# A nanobody against a Cohaesibacter Xre/MbcA/ParS-like protein

The target was a Cohaesibacter protein containing an antitoxin Xre/MbcA/ParS-like toxin-binding domain, and the sequence used may represent just one domain of it. The site was a largely helical surface that combined hydrophobic side chains with charged residues and accessible backbone. The binder was a 119-residue nanobody (VHH).

Target sequence: MQRDYPTMSTHFDSNNQIISARAFAKRLGITQTELALLTGVDRQSFYRQSGLRKLNEAVRPLMSILNLASEMTGSDQRAALWFKHQPIPGWAGKTAFDLVLERKSDRVLDYLKSVQSGVYS

Starting design: QVQLVESGGGMVQPGGSLRLSCAASGFTLSSYHMSWVRRAPGKGPEWVSYIARGLNFKLYADSVKGRFTISRDNAKNTLYLQMNSLKPEDTALYYCARVKDGDDDPEYWGQGTQVTVSS

Predicted structure:
Amino acid sequence: MQRDYPTMSTHFDSNNQIISARAFAKRLGITQTELALLTGVDRQSFYRQSGLRKLNEAVRPLMSILNLASEMTGSDQRAALWFKHQPIPGWAGKTAFDLVLERKSDRVLDYLKSVQSGVYS
Amino acid sequence: QVQLVESGGGMVQPGGSLRLSCAASGFTLSSYHMSWVRRAPGKGPEWVSYIARGLNFKLYADSVKGRFTISRDNAKNTLYLQMNSLKPEDTALYYCARVKDGDDDPEYWGQGTQVTVSS
């Protein structure tokens, strides 16, 4: 059984600092290289304190997206799957992952807020 | 009072199709995450499919991916499972279930509807 996603008891919340970029990327189902691309923080710096501080600052838009998606999909694990794999309507097959790579996290947040308000399902 | 009533099961040949329905009462279906779970003879429950209350987000067990489609009709307060290319191993009692936030365990389920796939 390949895709039986386990229950997550924790949400992406504002009190959790990233202490391991590797563990965080694994939790999202992405590589550390992809995390570096999403955040603009150099992958080699993930093993240094200064790099982790930069990562924790740079992930704020991403964390906003993931926290909201977690509320809407029922878990952090489902939010991560949505983020990486589900196309957003009106973006030509692009996922939230793709849009954040393009520095359009504000557009992803707009979409999530519109779905919360009942404009889209 | 929360109630879930499954229907649409029956006997079908391998390769056939069925559409299961789950009529919800006592709550607004679109406000909750929902799933289909099945129980084959002599086996424990197996998660089949999930639909989130938001983001039109759907998941499928690998054994049914590409063959089954979960959907809902909010106006009818009804959840559906379209089952195509049915196999004998899909034979089971199928339940729909309401799922809590942050928890994969169902909090309510119906009586189930029997699907039997045999020649």

Numbering is sequential along each chain and follows no antibody scheme. All structures and outcomes were computed, and none was measured in an experiment.

In the starting model, the binder's CDR2 lay across a patch that included target M72, T73, L81, W82 and V115. CDR1 touched target T73 and G74, while CDR3 reached target T7, G74 and R78. Each trial made one mutation in the best design so far and was judged against that design.

## 1. Y50L

Under Y50L, predicted binding to the target was far worse. Binder Y50, in CDR2, had hydrogen-bonded to the backbone of target T73 and rested against target R78, whereas the variant could not be placed reliably. Leucine has neither a hydroxyl nor a flat ring to lay against an arginine, and either loss may have mattered.

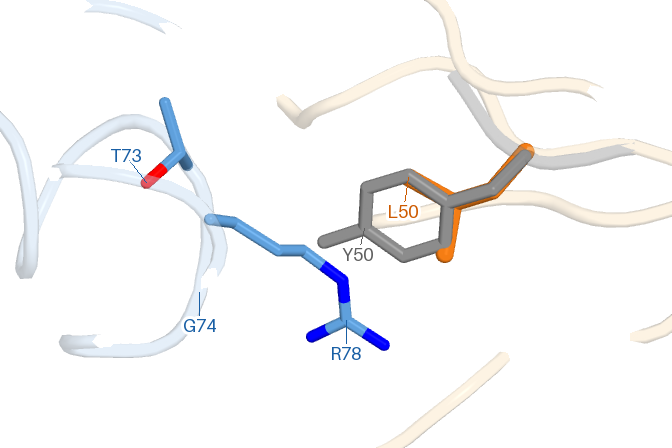
Y50L laid onto the earlier design's pose, with the old side chain in gray, the new one in orange and target T73, G74 and R78 in blue. Each close-up shows one of several predicted models, with close polar atoms joined by dashes; the description keeps to bonds found in a majority of the models.

## 2. L55V

With L55V, the binder's modelled hold on the target loosened. Binder L55, in CDR2, had sat among target A69, M72, W82, Y111, L112 and V115, with its backbone hydrogen-bonded to target Q86. No dependable pose emerged for the variant. Valine is also hydrophobic, but it is shorter and branches next to the backbone, so it probably filled this pocket less well.

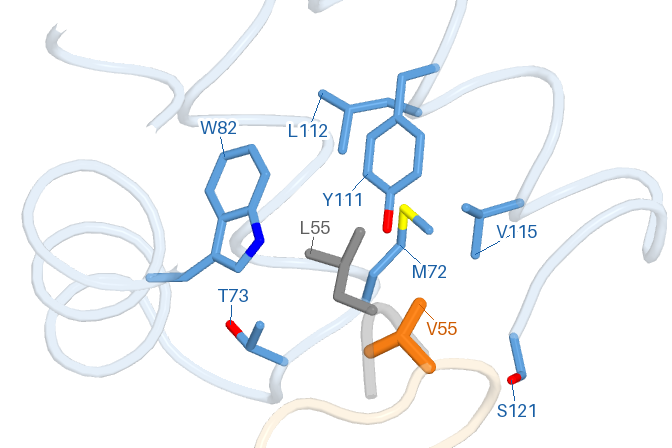
L55V laid onto the earlier design's pose, among target M72, T73, W82, Y111, L112 and V115.

## 3. N56G

N56G, compared with the best design so far, produced far looser predicted binding. Binder N56, in CDR2, had hydrogen-bonded to target Q86 through its backbone, and the variant's placement was uncertain. Glycine could make the same bond, so that contact does not explain the result. Added flexibility may have unsettled the loop between binder L55 and F57.

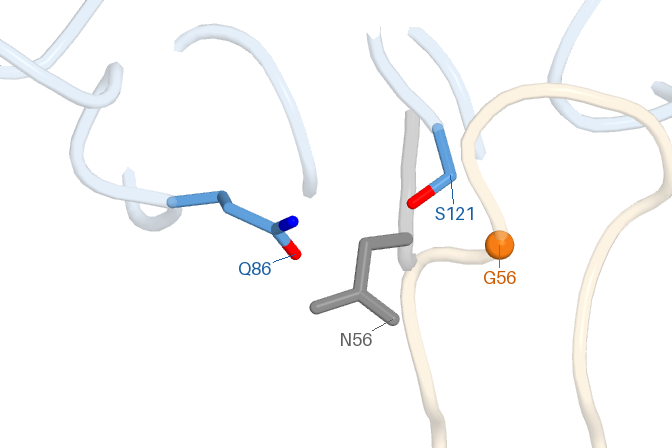
N56G laid onto the earlier design's pose, near target Q86 and S121.

## 4. Y50D

Under Y50D, computed binding was worse. The model offered no trustworthy arrangement to replace the tyrosine's contacts with target T73 and R78. Aspartate is probably too short to reach the T73 backbone. Its charge might suit R78, which could be why the setback was smaller than with leucine, but no contact confirmed this.

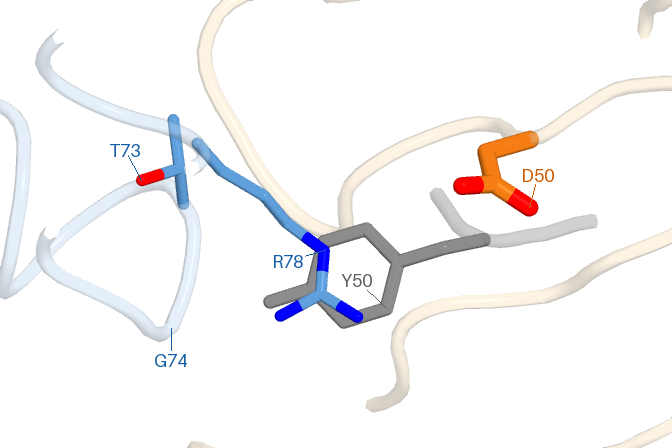
Y50D with target T73, G74 and R78.

## 5. E107D

With E107D, the binder's predicted hold tightened, and the mutation was carried forward. Neither glutamate nor aspartate at this CDR3 position kept a steady contact with the target. Elsewhere in the loop, binder G102 gained a backbone hydrogen bond to target R78, and binder D104 lost its salt bridge to that arginine. Shortening the side chain while keeping its charge may have shifted CDR3, although the contacts do not show why the exchange was favorable.

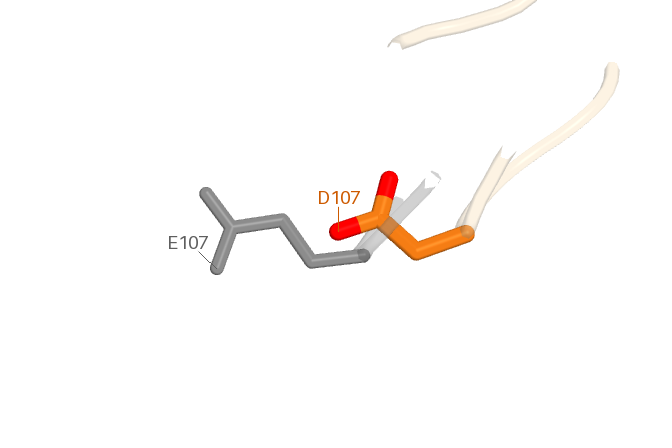
E107D, with no target residue close enough to be drawn.

## 6. L55M

Set against the best design so far, L55M produced looser binding in the prediction. Methionine kept the leucine's contacts with target A69, M72, W82, Y111 and L112, along with the backbone bond to Q86, but no longer touched V115. The bond from binder G102 to target R78 also disappeared. Together with the valine result, this suggested that the pocket favored the particular shape of leucine over hydrophobicity alone.

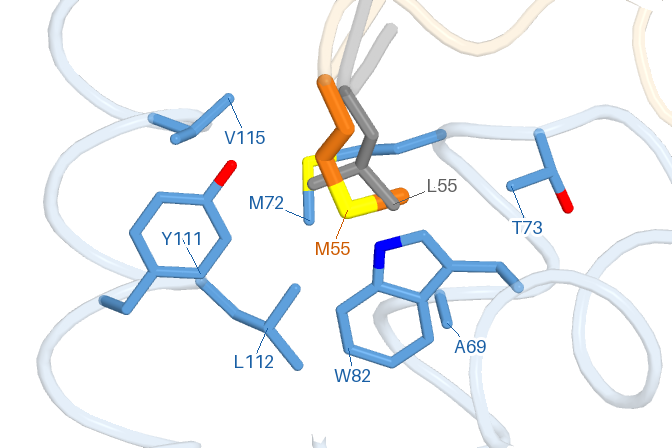
L55M among target A69, M72, T73, W82, Y111, L112 and V115.

## 7. Y50P

Under Y50P, binding was predicted to be far worse. The tyrosine had engaged target T73 and R78, while the proline variant found no convincing position. Like leucine and aspartate, proline removed both the aromatic ring and the hydroxyl. It also lacks a backbone amide hydrogen and may have distorted the strand leading into the CDR2 loop.

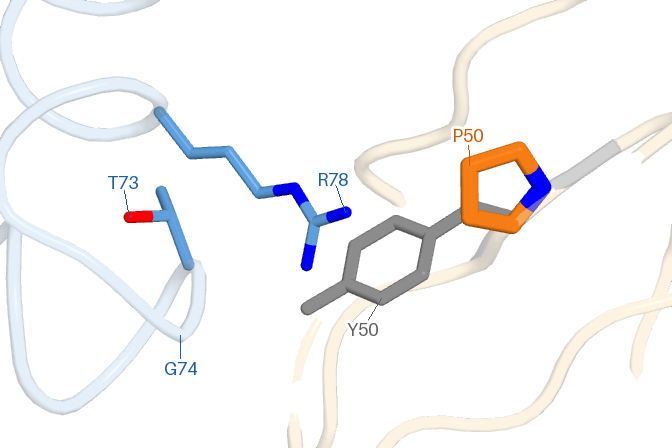
Y50P laid onto the earlier design's pose, beside target T73, G74 and R78.

## 8. F57E

With F57E, the computed hold on the target loosened sharply. Binder F57, in CDR2, had nestled against target T73, R78, L81 and W82, and the variant could not be positioned with confidence. Glutamate could in principle pair with R78, but placing a charge against leucine and tryptophan while giving up the ring probably cost much more.

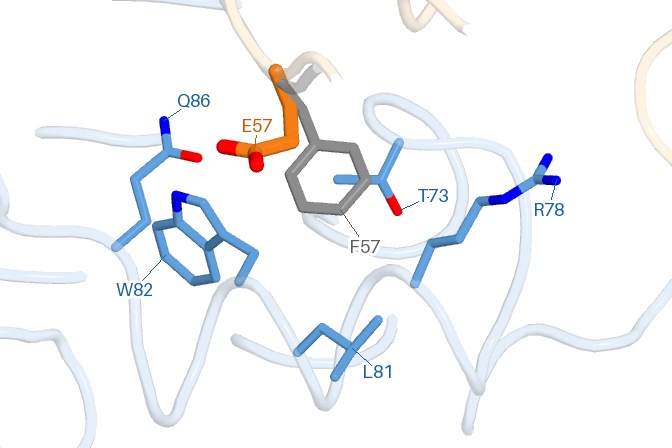
F57E laid onto the earlier design's pose, with target T73, R78, L81, W82 and Q86.

## 9. D103T

D103T produced tighter predicted binding than the best design so far and was kept alongside E107D. Binder D103, in CDR3, had formed a salt bridge with target R78, which threonine only grazed. Binder D104 regained its own salt bridge to R78, while binder G102 lost its backbone bond to that residue. One reading is that the adjacent aspartates had competed for a single arginine, and that a neutral residue at 103 let the better-placed one take it.

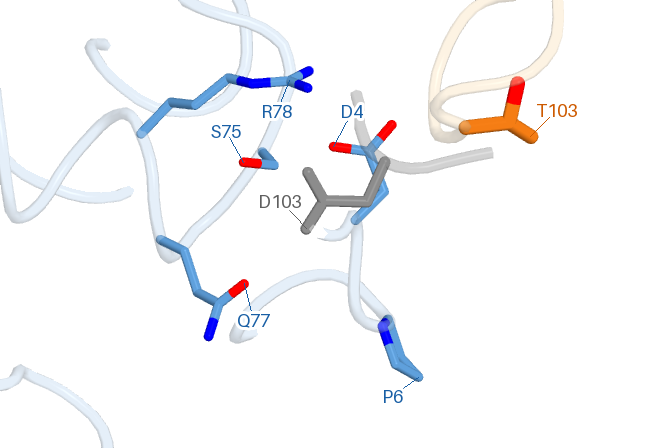
D103T with target D4, P6, S75, Q77 and R78.

## 10. R53K

Under R53K, modelled binding was essentially unaffected, and the mutation was not adopted. Binder R53, in CDR2, had hydrogen-bonded to the backbone of target E71, whereas lysine simply leaned against E71. That particular bond therefore seemed dispensable, at least when another long, positively charged side chain took the place of arginine.

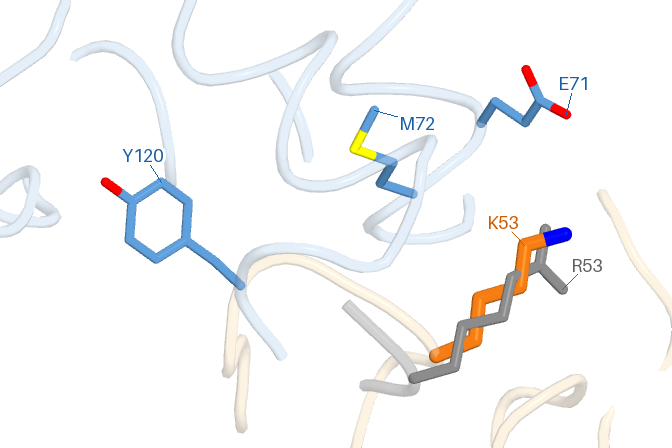
R53K near target E71, M72 and Y120.

## 11. L59F

With L59F, the binder's predicted grip weakened. Binder L59, in CDR2, had lain against target R78. Phenylalanine touched target Y5 and L81 instead, and binder Y50 gained packing against target T73. The new contacts brought no net benefit, perhaps because the larger ring fitted less well beside R78.

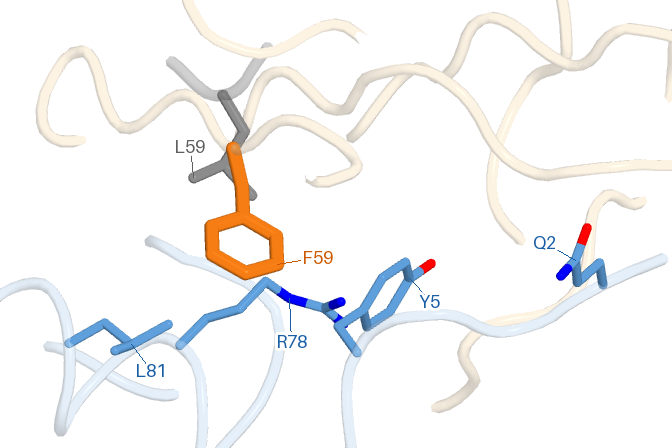
L59F with target Q2, Y5, R78 and L81.

## 12. R53N

R53N, compared with the best design so far, gave much looser computed binding. Arginine had reached the backbone of target E71, but the asparagine variant had no reliable pose. Since lysine had given up the same hydrogen bond without penalty, the likelier cause was the loss of length, positive charge or both beside this acidic target residue.

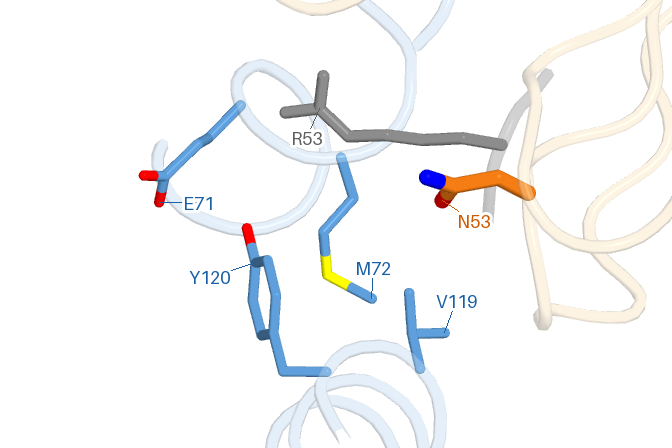
R53N near target E71, M72, V119 and Y120.

## 13. H33D

Under H33D, predicted binding was far worse. Binder H33, in CDR1, had rested on target T73 and G74, and the model could not settle where the variant belonged. Aspartate probably covered this stretch less well than the histidine ring, and its charge may have been unwelcome near the target's backbone carbonyls.

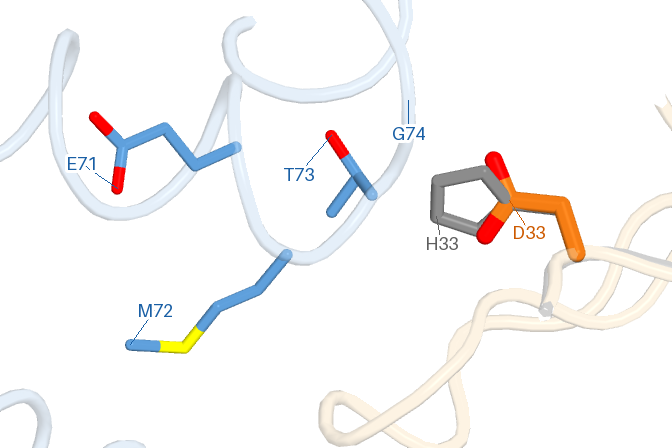
H33D laid onto the earlier design's pose, facing target E71, M72, T73 and G74.

## 14. F57I

With F57I, the modelled hold became much looser. No credible pose showed what became of the phenylalanine's contacts with target T73, R78, L81 and W82. Isoleucine is hydrophobic, so the earlier glutamate result was unlikely to reflect charge alone. The reach and flat face of the aromatic ring appeared to matter.

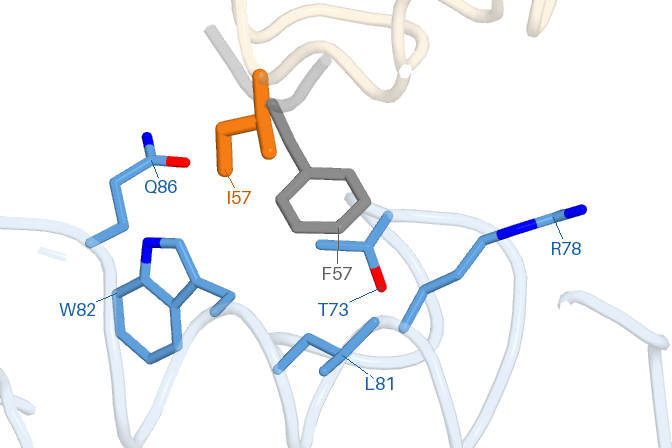
F57I laid onto the earlier design's pose, with target T73, R78, L81, W82 and Q86.

## 15. H33T

Relative to the best design so far, H33T produced far weaker predicted binding. Histidine had covered target T73 and G74, while the threonine variant's position remained unresolved. A neutral replacement had now fared poorly as well as an acidic one, which pointed to the missing ring as the shared cause.

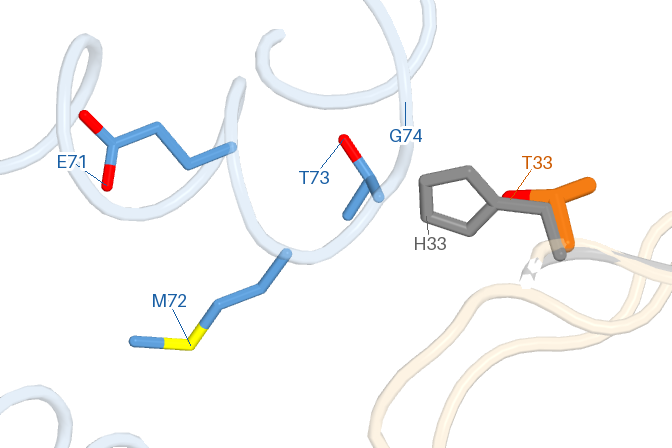
H33T laid onto the earlier design's pose, facing target E71, M72, T73 and G74.

## 16. G54L

Under G54L, computed binding was better, and the mutation joined E107D and D103T. Binder G54, in CDR2, had made a backbone-to-backbone hydrogen bond with target M72. Leucine instead pressed its side chain against target M72 and V115, and binder R53 lost its bond to the backbone of target E71. Extending the hydrophobic contact beside binder L55 apparently outweighed the lost hydrogen bonds.

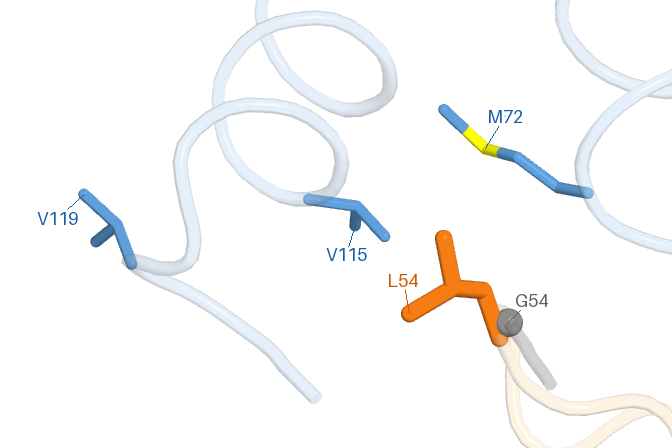
G54L with target M72, V115 and V119.

## 17. F57T

With F57T, the predicted hold loosened greatly, so phenylalanine stayed. Its ring had contacted target T73, R78, L81 and W82, whereas the variant yielded no dependable complex. Threonine is small and partly polar and, like glutamate and isoleucine, probably could not span the surface that the ring had covered.

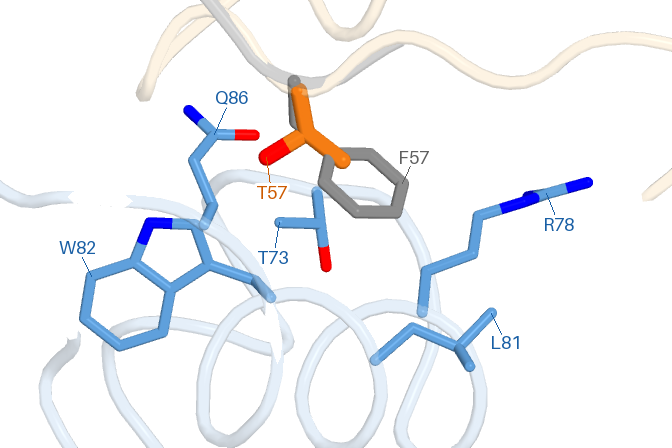
F57T laid onto the earlier design's pose, with target T73, R78, L81, W82 and Q86.

## The resulting design

The best design overall carried G54L, D103T and E107D. Its predicted binding was far better than that of the starting design, and its interface was modelled with confidence.

Final design: QVQLVESGGGMVQPGGSLRLSCAASGFTLSSYHMSWVRRAPGKGPEWVSYIARLLNFKLYADSVKGRFTISRDNAKNTLYLQMNSLKPEDTALYYCARVKDGTDDPDYWGQGTQVTVSS

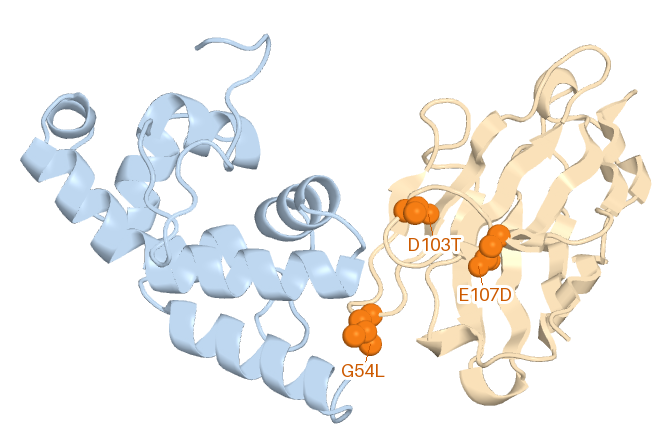
The whole final complex, with the target in pale blue, the binder in pale orange and the side chains changed by G54L, D103T and E107D as orange spheres.

## What this target wants from a binder

The predictions favored a closely fitted hydrophobic center supplied by CDR2. Leucine suited binder position 55, in the pocket formed by target A69, M72, W82, Y111, L112 and V115, and another leucine at 54 extended the contact with target M72 and V115. Phenylalanine was preferred at binder position 57, against target T73, R78, L81 and W82. The backbone of binder L55 and N56 hydrogen-bonded to target Q86, with asparagine favored over glycine at 56.

Around that center, the models favored rings at binder H33 and Y50, the first over target T73 and G74 and the second hydrogen-bonded to target R78 and the T73 backbone. They also favored a long, positive side chain at binder position 53 and leucine at 59. In CDR3, the preferred arrangement paired binder D104 with target R78, with a neutral threonine at 103 and an aspartate at 107 that seemed to act indirectly.

The predictions argued against replacing the binder's rings at 33, 50 and 57 with smaller, non-aromatic side chains, and against asparagine at 53 or glycine at 56. Even swaps between hydrophobic residues, such as valine or methionine at 55 and phenylalanine at 59, weakened predicted binding, so side-chain shape deserves as much attention at this site as chemical class.